Mutations in a minibinder for the tRNA-binding domain of phenylalanine--tRNA ligase

The target is the tRNA-binding domain of the phenylalanine--tRNA ligase beta subunit from Buchnera aphidicola subsp. Acyrthosiphon pisum: KSEFHGVVVGKIVQCTFHNESNNLKVLKVDIGKKKLLNIICGASNCRNGIKVAVATVGATLPKNITINKKILKGAWSEGMLCSFFELGLFLNDNKIIEFPKETLVGINVY

The starting minibinder has 94 residues: MANKGRILLQKLFARELIRQLVEYFKNEPDDDIGDIADEFFREQRESGLSKEDFLIKKLEEAVNSGDEDEFRKLGKLGRYLKENEPELRYLFEQ

Folding the sequences together gives this model.
């Protein structure tokens, strides 16, 4: 069954393309804490201003996946933006989950 | 207490999931869409749940089963609902 923990609503407040990769974007993500998270994301719909599902460091996702802080292309990634594919669904179309604009930042998604 | 978090998650995910399913299956043949819609509303009336709550229930069942055919039917259903059910149209708008 598809269950997960440690996922919160975040807002992308900065989104820039990675100069060495056409598929990756470097994000600053607000999850309602003092510090913004630095997250690397390759989803096609990833852009500034959207509300997203953020799996923070220590979160667990289906198939016993645990989120860890990683260095990717010379930058830290402190979480992952979830798609339905990461939640165990067959939807492999390179799109992350977008929540309505009014969704409160920092609330638990699960 | 844990169920309150799951209820909120269901609504947030269901809204985005049905939008993504409609797009994902947009090119599917729709010759059975009327039958799919008829079954949905009959079951919904029998359930006593609102149309939105019943749709959320069906989406959750599909997620738990992992059955792609159920997701395909839900994508077709979403296409029907977007065009034919004014009270649910907001689920498909940004």
């Amino acid at each position: 069954k598809s269950e997960f923990h440690g996922v919160v609503v975040g807002k992308i407040v900065q989104c820039t393309f990675h100069n060495e990769s056409n598929n990756l974007k470097v994000l600053k993500v607000d999850i309602g804490k003092k510090k913004l998270l630095n997250i690397i994301c390759g989803a096609s719909n990833c852009r500034n201003g959207i509300k997203v599902a953020v799996a923070t460091v220590g979160a667990t996702l289906p198939k016993n996946i645990t989120i860890n802080k990683k260095i990717l292309k010379g930058a830290w990634s402190e979480g992952m933006l979830c798609s339905f594919f990461e939640l165990g669904l067959f939807l492999n179309d390179n799109k992350i989950i977008e929540f309505p604009k009014e969704t409160l930042v920092g609330i638990n998604v699960y | 207490m844990a169920n309150k978090g799951r209820i909120l998650l269901q609504k947030l995910f269901a809204r985005e999931l049905i939008r993504q399913l409609v797009e994902y299956f947009k090119n599917e043949p729709d010759d059975d869409i009327g039958d799919i819609a008829d079954e949905f509303f009959r079951e919904q009336r029998e359930s006593g749940l609102s149309k939105e709550d019943f749709l959320i229930k069906k989406l959750e069942e599909a997620v738990n089963s992992g059955d792609e055919d159920e997701f395909r039917k839900l994508g077709k259903l979403g296409r029907y609902l977007k065009e034919n059910e004014p009270e649910l149209r907001y689920l498909f708008e940004q």

The target site consists mostly of loops, with F84 and L87 in helical structure. Nonpolar side chains such as L89, F90, L91, F99, P100 and V109 lie among charged ones such as D93, K101 and E102. The binder meets this surface mainly through helix 1.

All structures here are computed, and every verdict on binding is a prediction drawn from a modeled interface, with nothing measured. Mutations are always in the binder, and each variant is compared with its parent sequence, the best design up to that point.

1. What follows from R to M at position 15, E to A at position 16 and Q to D at position 94? Prediction: The variant ranks better and becomes the parent sequence. In helix 1, M15 still rests on target P100, while A16 gives up a hydrogen bond to target E98 and touches F99. The terminal D94 gains a hydrogen bond to the target's K101 backbone. No single mutation can be credited.

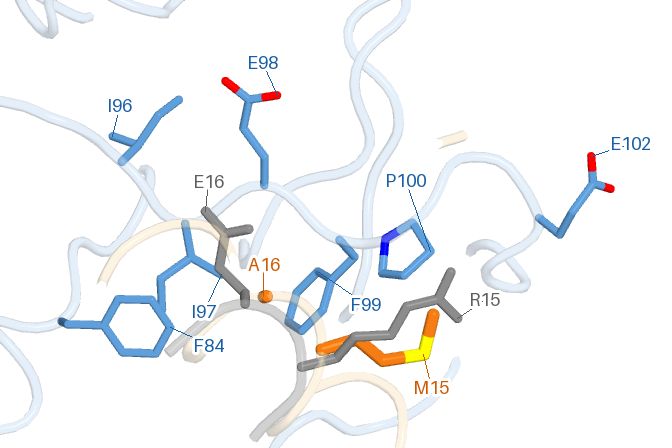
E to A at position 16 and R to M at position 15 near target F84, F99 and P100, with old side chains gray, new ones orange and target residues blue. Dashes in these pictures mark polar contacts in a single prediction; the description keeps to bonds found in a majority of the models.

2. How does the binder fare with N to K at position 3, L to I at position 9 and F to Y at position 71? Prediction: It ranks about the same, so the parent sequence stays. Position 3 makes no lasting contact either way. Loop residue 9 trades target N108, V109 and Y110 for I107, and Y71 in helix 4 keeps target F90 while adding L89.

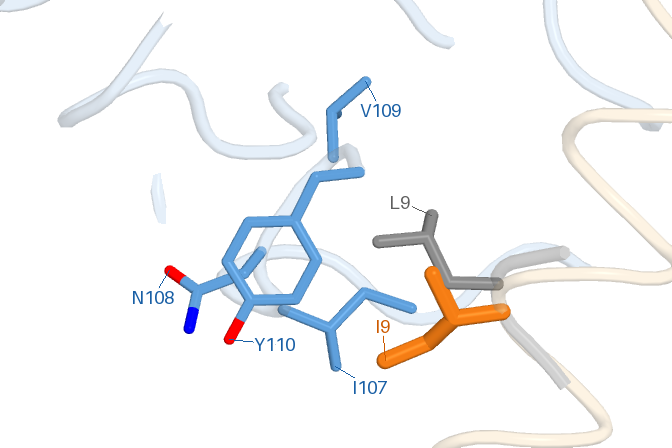
L to I at position 9, with target I107 through Y110.

3. What happens with Y to R at position 24 and V to I at position 63? Prediction: A weaker binder is expected, and neither mutation is kept. Y24 in helix 1 lies against target F90, L91 and D93, whereas arginine retains only D93. I63 still meets target L89, so the lost nonpolar packing of the ring is the likelier cause.

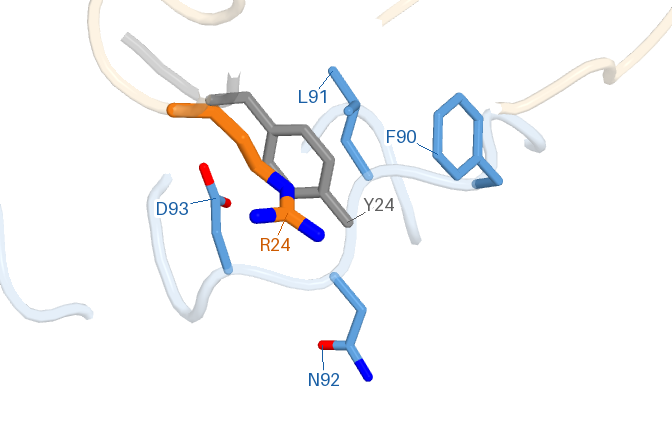
Y to R at position 24, with target F90, L91 and D93.

4. What comes of Q to H at position 20 and D to W at position 94? Prediction: Predicted affinity rises, and both carry forward. H20 in helix 1 keeps the contact with target F84 and the hydrogen bond to D93. W94 exchanges the bond to target K101 for packing along E98, F99 and P100. This variant cannot separate the two effects.

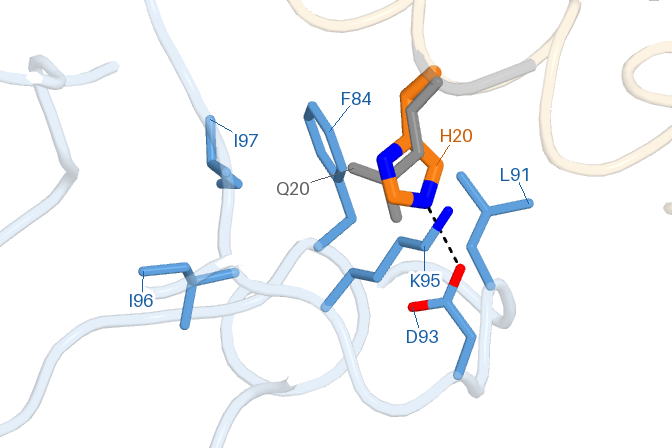
Q to H at position 20, with target F84, L91 and D93.

5. How do Q to N at position 10 and G to N at position 66 affect the design? Prediction: It is expected to be a stronger binder and becomes the parent sequence. N10 only grazes the target. Loop residue 66, previously without a steady partner, now hydrogen bonds to the backbone of target G88 and F90 and lies against L89, a plausible new anchor.

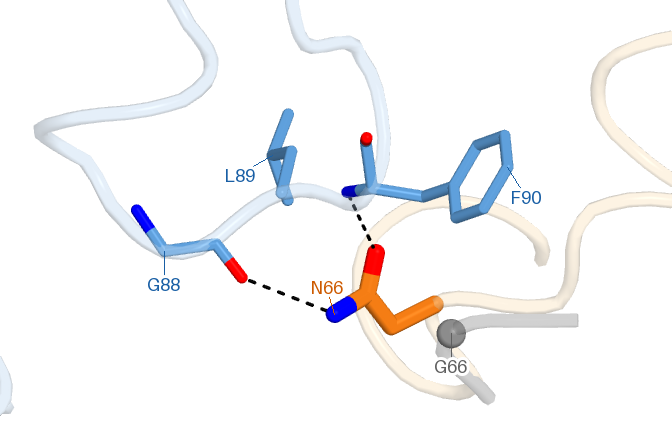
G to N at position 66, with target G88, L89 and F90.

6. What does W to D at position 94 do alone? Prediction: The variant ranks better and is adopted. Aspartate restores the hydrogen bond to the target's K101 backbone, and binder R19 regains target P100. These gains appear to outweigh the lost ring packing and the nearby negative charge of target E102. By inference, H20 drove the gain in variant 4.

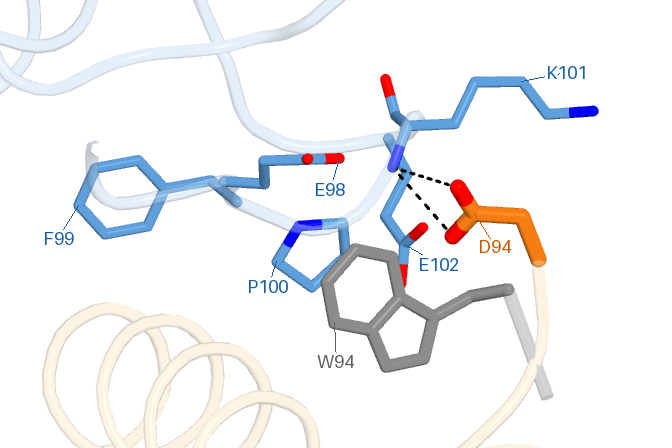
W to D at position 94, with target E98 through E102.

7. What is the effect of A to V at position 16 and N to M at position 66? Prediction: Predicted affinity falls sharply, and the parent sequence stands. Methionine cannot reproduce the amide's bonds to target G88 and F90, while valine adds bulk against target F84. The binder shifts on the site and H20 loses its bond to target D93. Either mutation could be responsible.

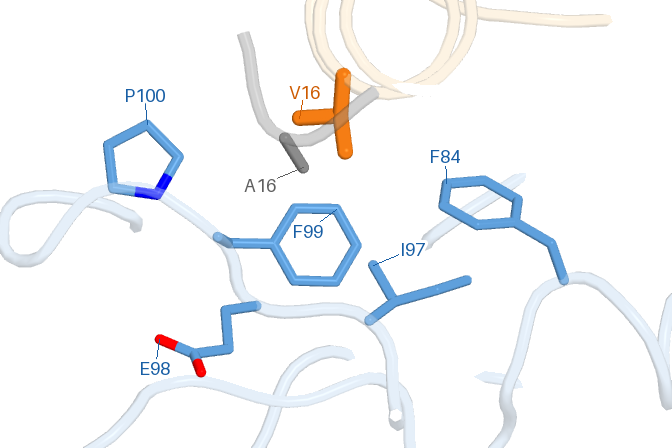
A to V at position 16, with target F84 and F99.

8. Where does a variant with V to F at position 63 and N to Y at position 64 rank? Prediction: It is about level with the parent sequence, which is retained. In helix 3, F63 meets target L89 just as valine does, and Y64 finds no steady partner, so the larger rings seem to add little.

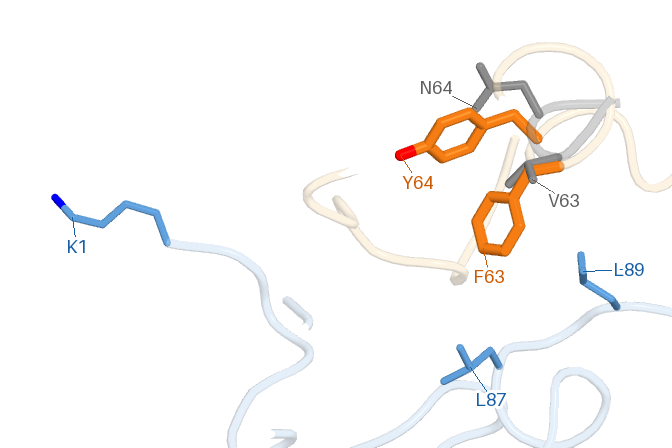
V to F at position 63 and N to Y at position 64, with target L87 and L89.

9. What results from M to R at position 15 and H to Y at position 20? Prediction: A much weaker binder is expected, and the variant is dropped. R15 gains a salt bridge to target E102 and Y20 still bonds to target D93, so their own contacts do not explain the result. Binder L12 and R19 both lose target P100, suggesting that helix 1 sits less well.

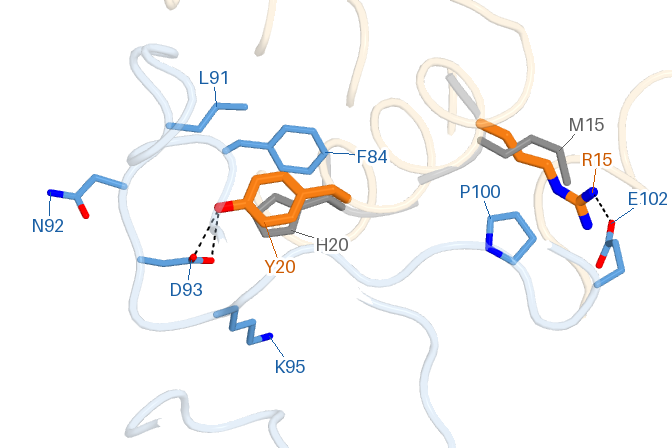
H to Y at position 20 and M to R at position 15, with target F84, D93, P100 and E102.

10. How does the design respond to L to K at position 8 and L to Y at position 12? Prediction: It ranks better, and both join the parent sequence. K8 brushes target Y110, which binder I7 now also contacts. Y12 in helix 1 has the same target partners as leucine: P100, E102 and T103. Its hydroxyl-bearing ring may suit that partly polar patch, though the contacts leave the cause open.

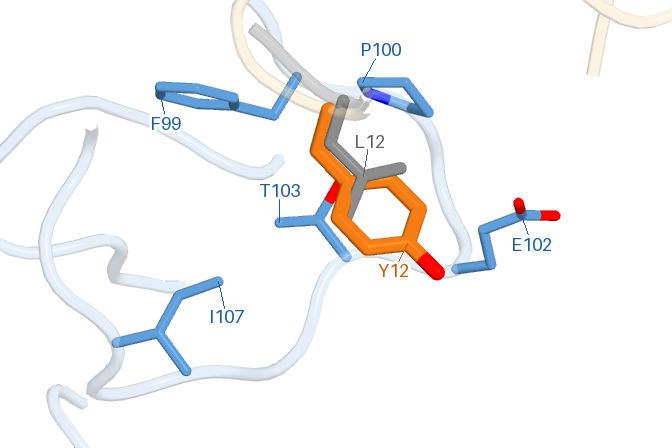
L to Y at position 12, with target P100, E102 and T103.

11. What does D to W at position 94 do in this background? Prediction: Predicted affinity falls, so aspartate stays. Tryptophan again lies along target E98, F99 and P100 at the expense of the K101 backbone bond, and binder R19 leaves target P100. As in variant 6, the small hydrogen-bonding residue is favored.

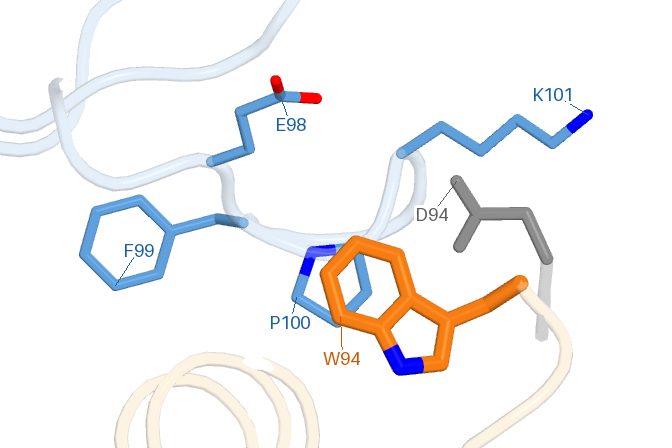
D to W at position 94, with target E98 through K101.

12. What follows from L to F at position 9 and N to M at position 66? Prediction: The variant ranks worse and is set aside. F9 gains packing around target F99 and V109, while M66 keeps target L89 but loses the bonds to G88 and F90. Both variants carrying M66 decline, which suggests that those bonds matter.

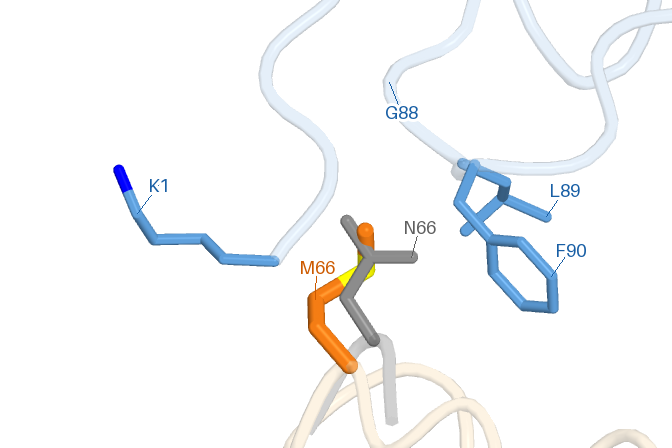
N to M at position 66, with target G88, L89 and F90.

13. What happens with I to V at position 7, A to L at position 16 and H to D at position 20? Prediction: The design ranks far worse, and none is kept. V7 retains target Y110. D20 replaces a hydrogen bond to target D93 with probable charge repulsion. The larger L16 reaches target P100 as binder Y12 loses it, so crowding may contribute too.

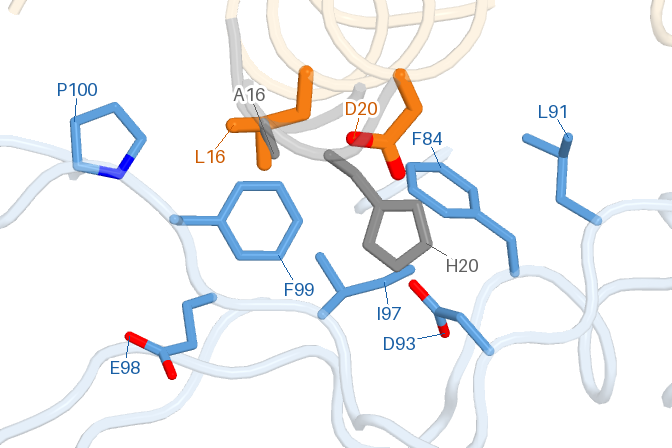
A to L at position 16 and H to D at position 20, with target F84, D93, F99 and P100.

14. How does the binder fare with K to N at position 8 and F to V at position 13? Prediction: It is expected to bind more weakly, leaving the parent sequence in place. Residue 8 still only skims target Y110. F13 in helix 1 spans target F84, L87, F99 and V109, and valine loses the first two, probably because it is too short.

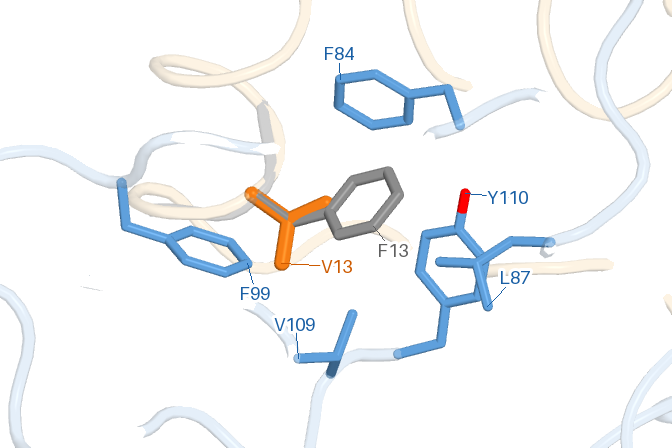
F to V at position 13, with target F84, L87, F99 and V109.

15. What comes of R to L at position 19 and Y to H at position 24? Prediction: Predicted affinity falls steeply, and both are discarded. In helix 1, L19 loses arginine's contact with target P100. H24 keeps target L91 and adds a hydrogen bond to D93, but binder E68 and F71 come away from target F90. Losses at both ends of the site may add up.

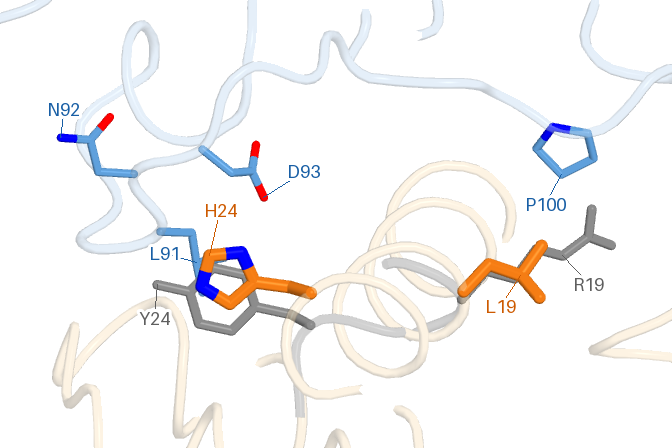
Y to H at position 24 and R to L at position 19, with target L91, D93 and P100.

16. What is the effect of M to I at position 15 and V to F at position 63? Prediction: Predicted affinity holds roughly steady, and the parent sequence remains. I15 keeps target P100 and F63 keeps target L89, so both positions seem to accept more than one nonpolar shape.

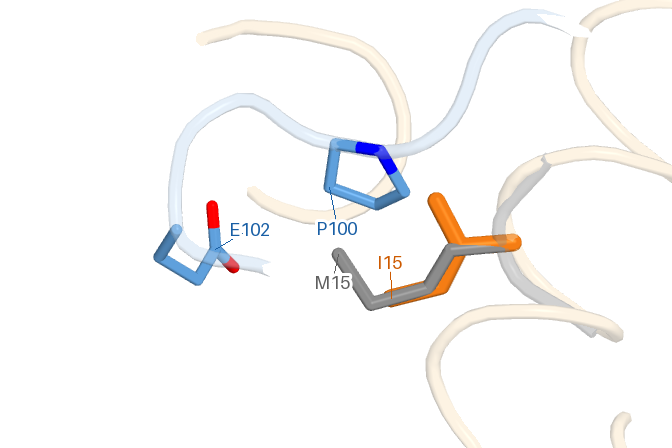
M to I at position 15, with target P100 and E102.

17. What results from L to Y at position 21 and D to L at position 94? Prediction: The variant ranks far worse and is not adopted. The L94 side chain cannot hydrogen bond to target K101. Y21 in helix 1 adds target F90, but binder Y24 loses target D93 and binder F71 loses target L91, hinting that the ring disturbs its neighbors.

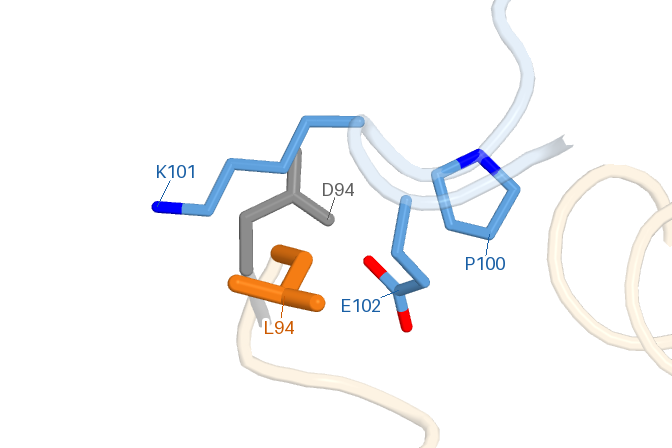
D to L at position 94, with target P100, K101 and E102.

18. How do I to S at position 7 and E to Q at position 23 affect the ranking? Prediction: It is essentially unchanged, so the parent sequence is kept. Loop residue 7 lets go of target Y110, and residue 23 in helix 1 loses a glancing contact with target K95. Neither contact appears essential.

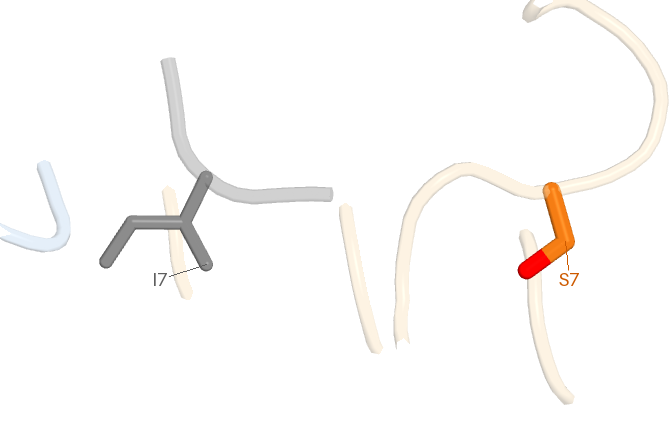
I to S at position 7, with the old binder overlaid on the new pose and no target residue near enough to draw.

19. What does F to I at position 13 do alone? Prediction: A weaker binder is expected, and phenylalanine stays. Isoleucine touches target F84, F99 and Y110 but misses L87 and V109. Together with the valine variant, this suggests that the patch needs the ring's reach as well as its nonpolar character.

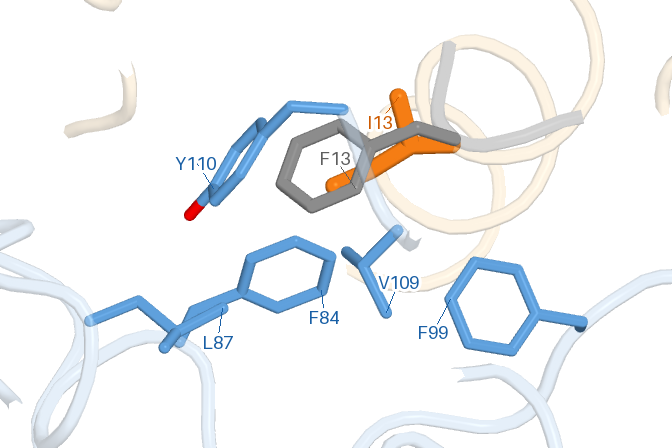
F to I at position 13, with target F84, L87, F99 and V109.

The best design overall is variant 10, which ranks far better than the start and has a confidently predicted interface: MANKGRIKLNKYFAMALIRHLVEYFKNEPDDDIGDIADEFFREQRESGLSKEDFLIKKLEEAVNSNDEDEFRKLGKLGRYLKENEPELRYLFED

It differs from the start by carrying K8, N10, Y12, M15, A16, H20, N66 and D94.

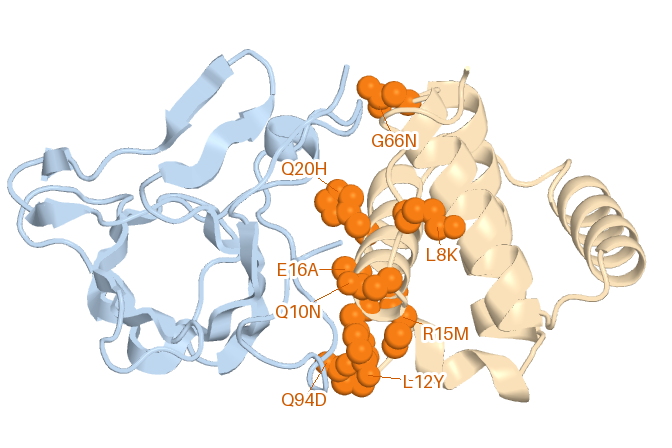
The final complex, with the target pale blue, the binder pale orange and side chains that differ from the start as orange spheres.

Against this target, the predictions favor a binder whose helix 1 lays fitted side chains across the nonpolar surface. The clearest case is phenylalanine at position 13, spanning target F84, L87, F99 and V109. Evidence from combined mutations also supports tyrosine at 12 and arginine at 19 over target P100, a small alanine at 16 against target F99, histidine at 20 bonded to target D93, and leucine at 21 with tyrosine at 24 on target L91.

Outside that helix, they favor short polar side chains that hydrogen bond to the target's loop backbone: asparagine at 66 for G88 and F90, and aspartate at 94 for K101. Binder positions 15 and 63 tolerate the nonpolar alternatives tried, while 7, 23 and 64 seem permissive.

The predictions count most directly against a smaller aliphatic residue at 13 and tryptophan at 94. Less certainly, they disfavor methionine at 66, leucine at 94 or 19, extra bulk at 16 or 21, aspartate or tyrosine at 20, and arginine or histidine at 24.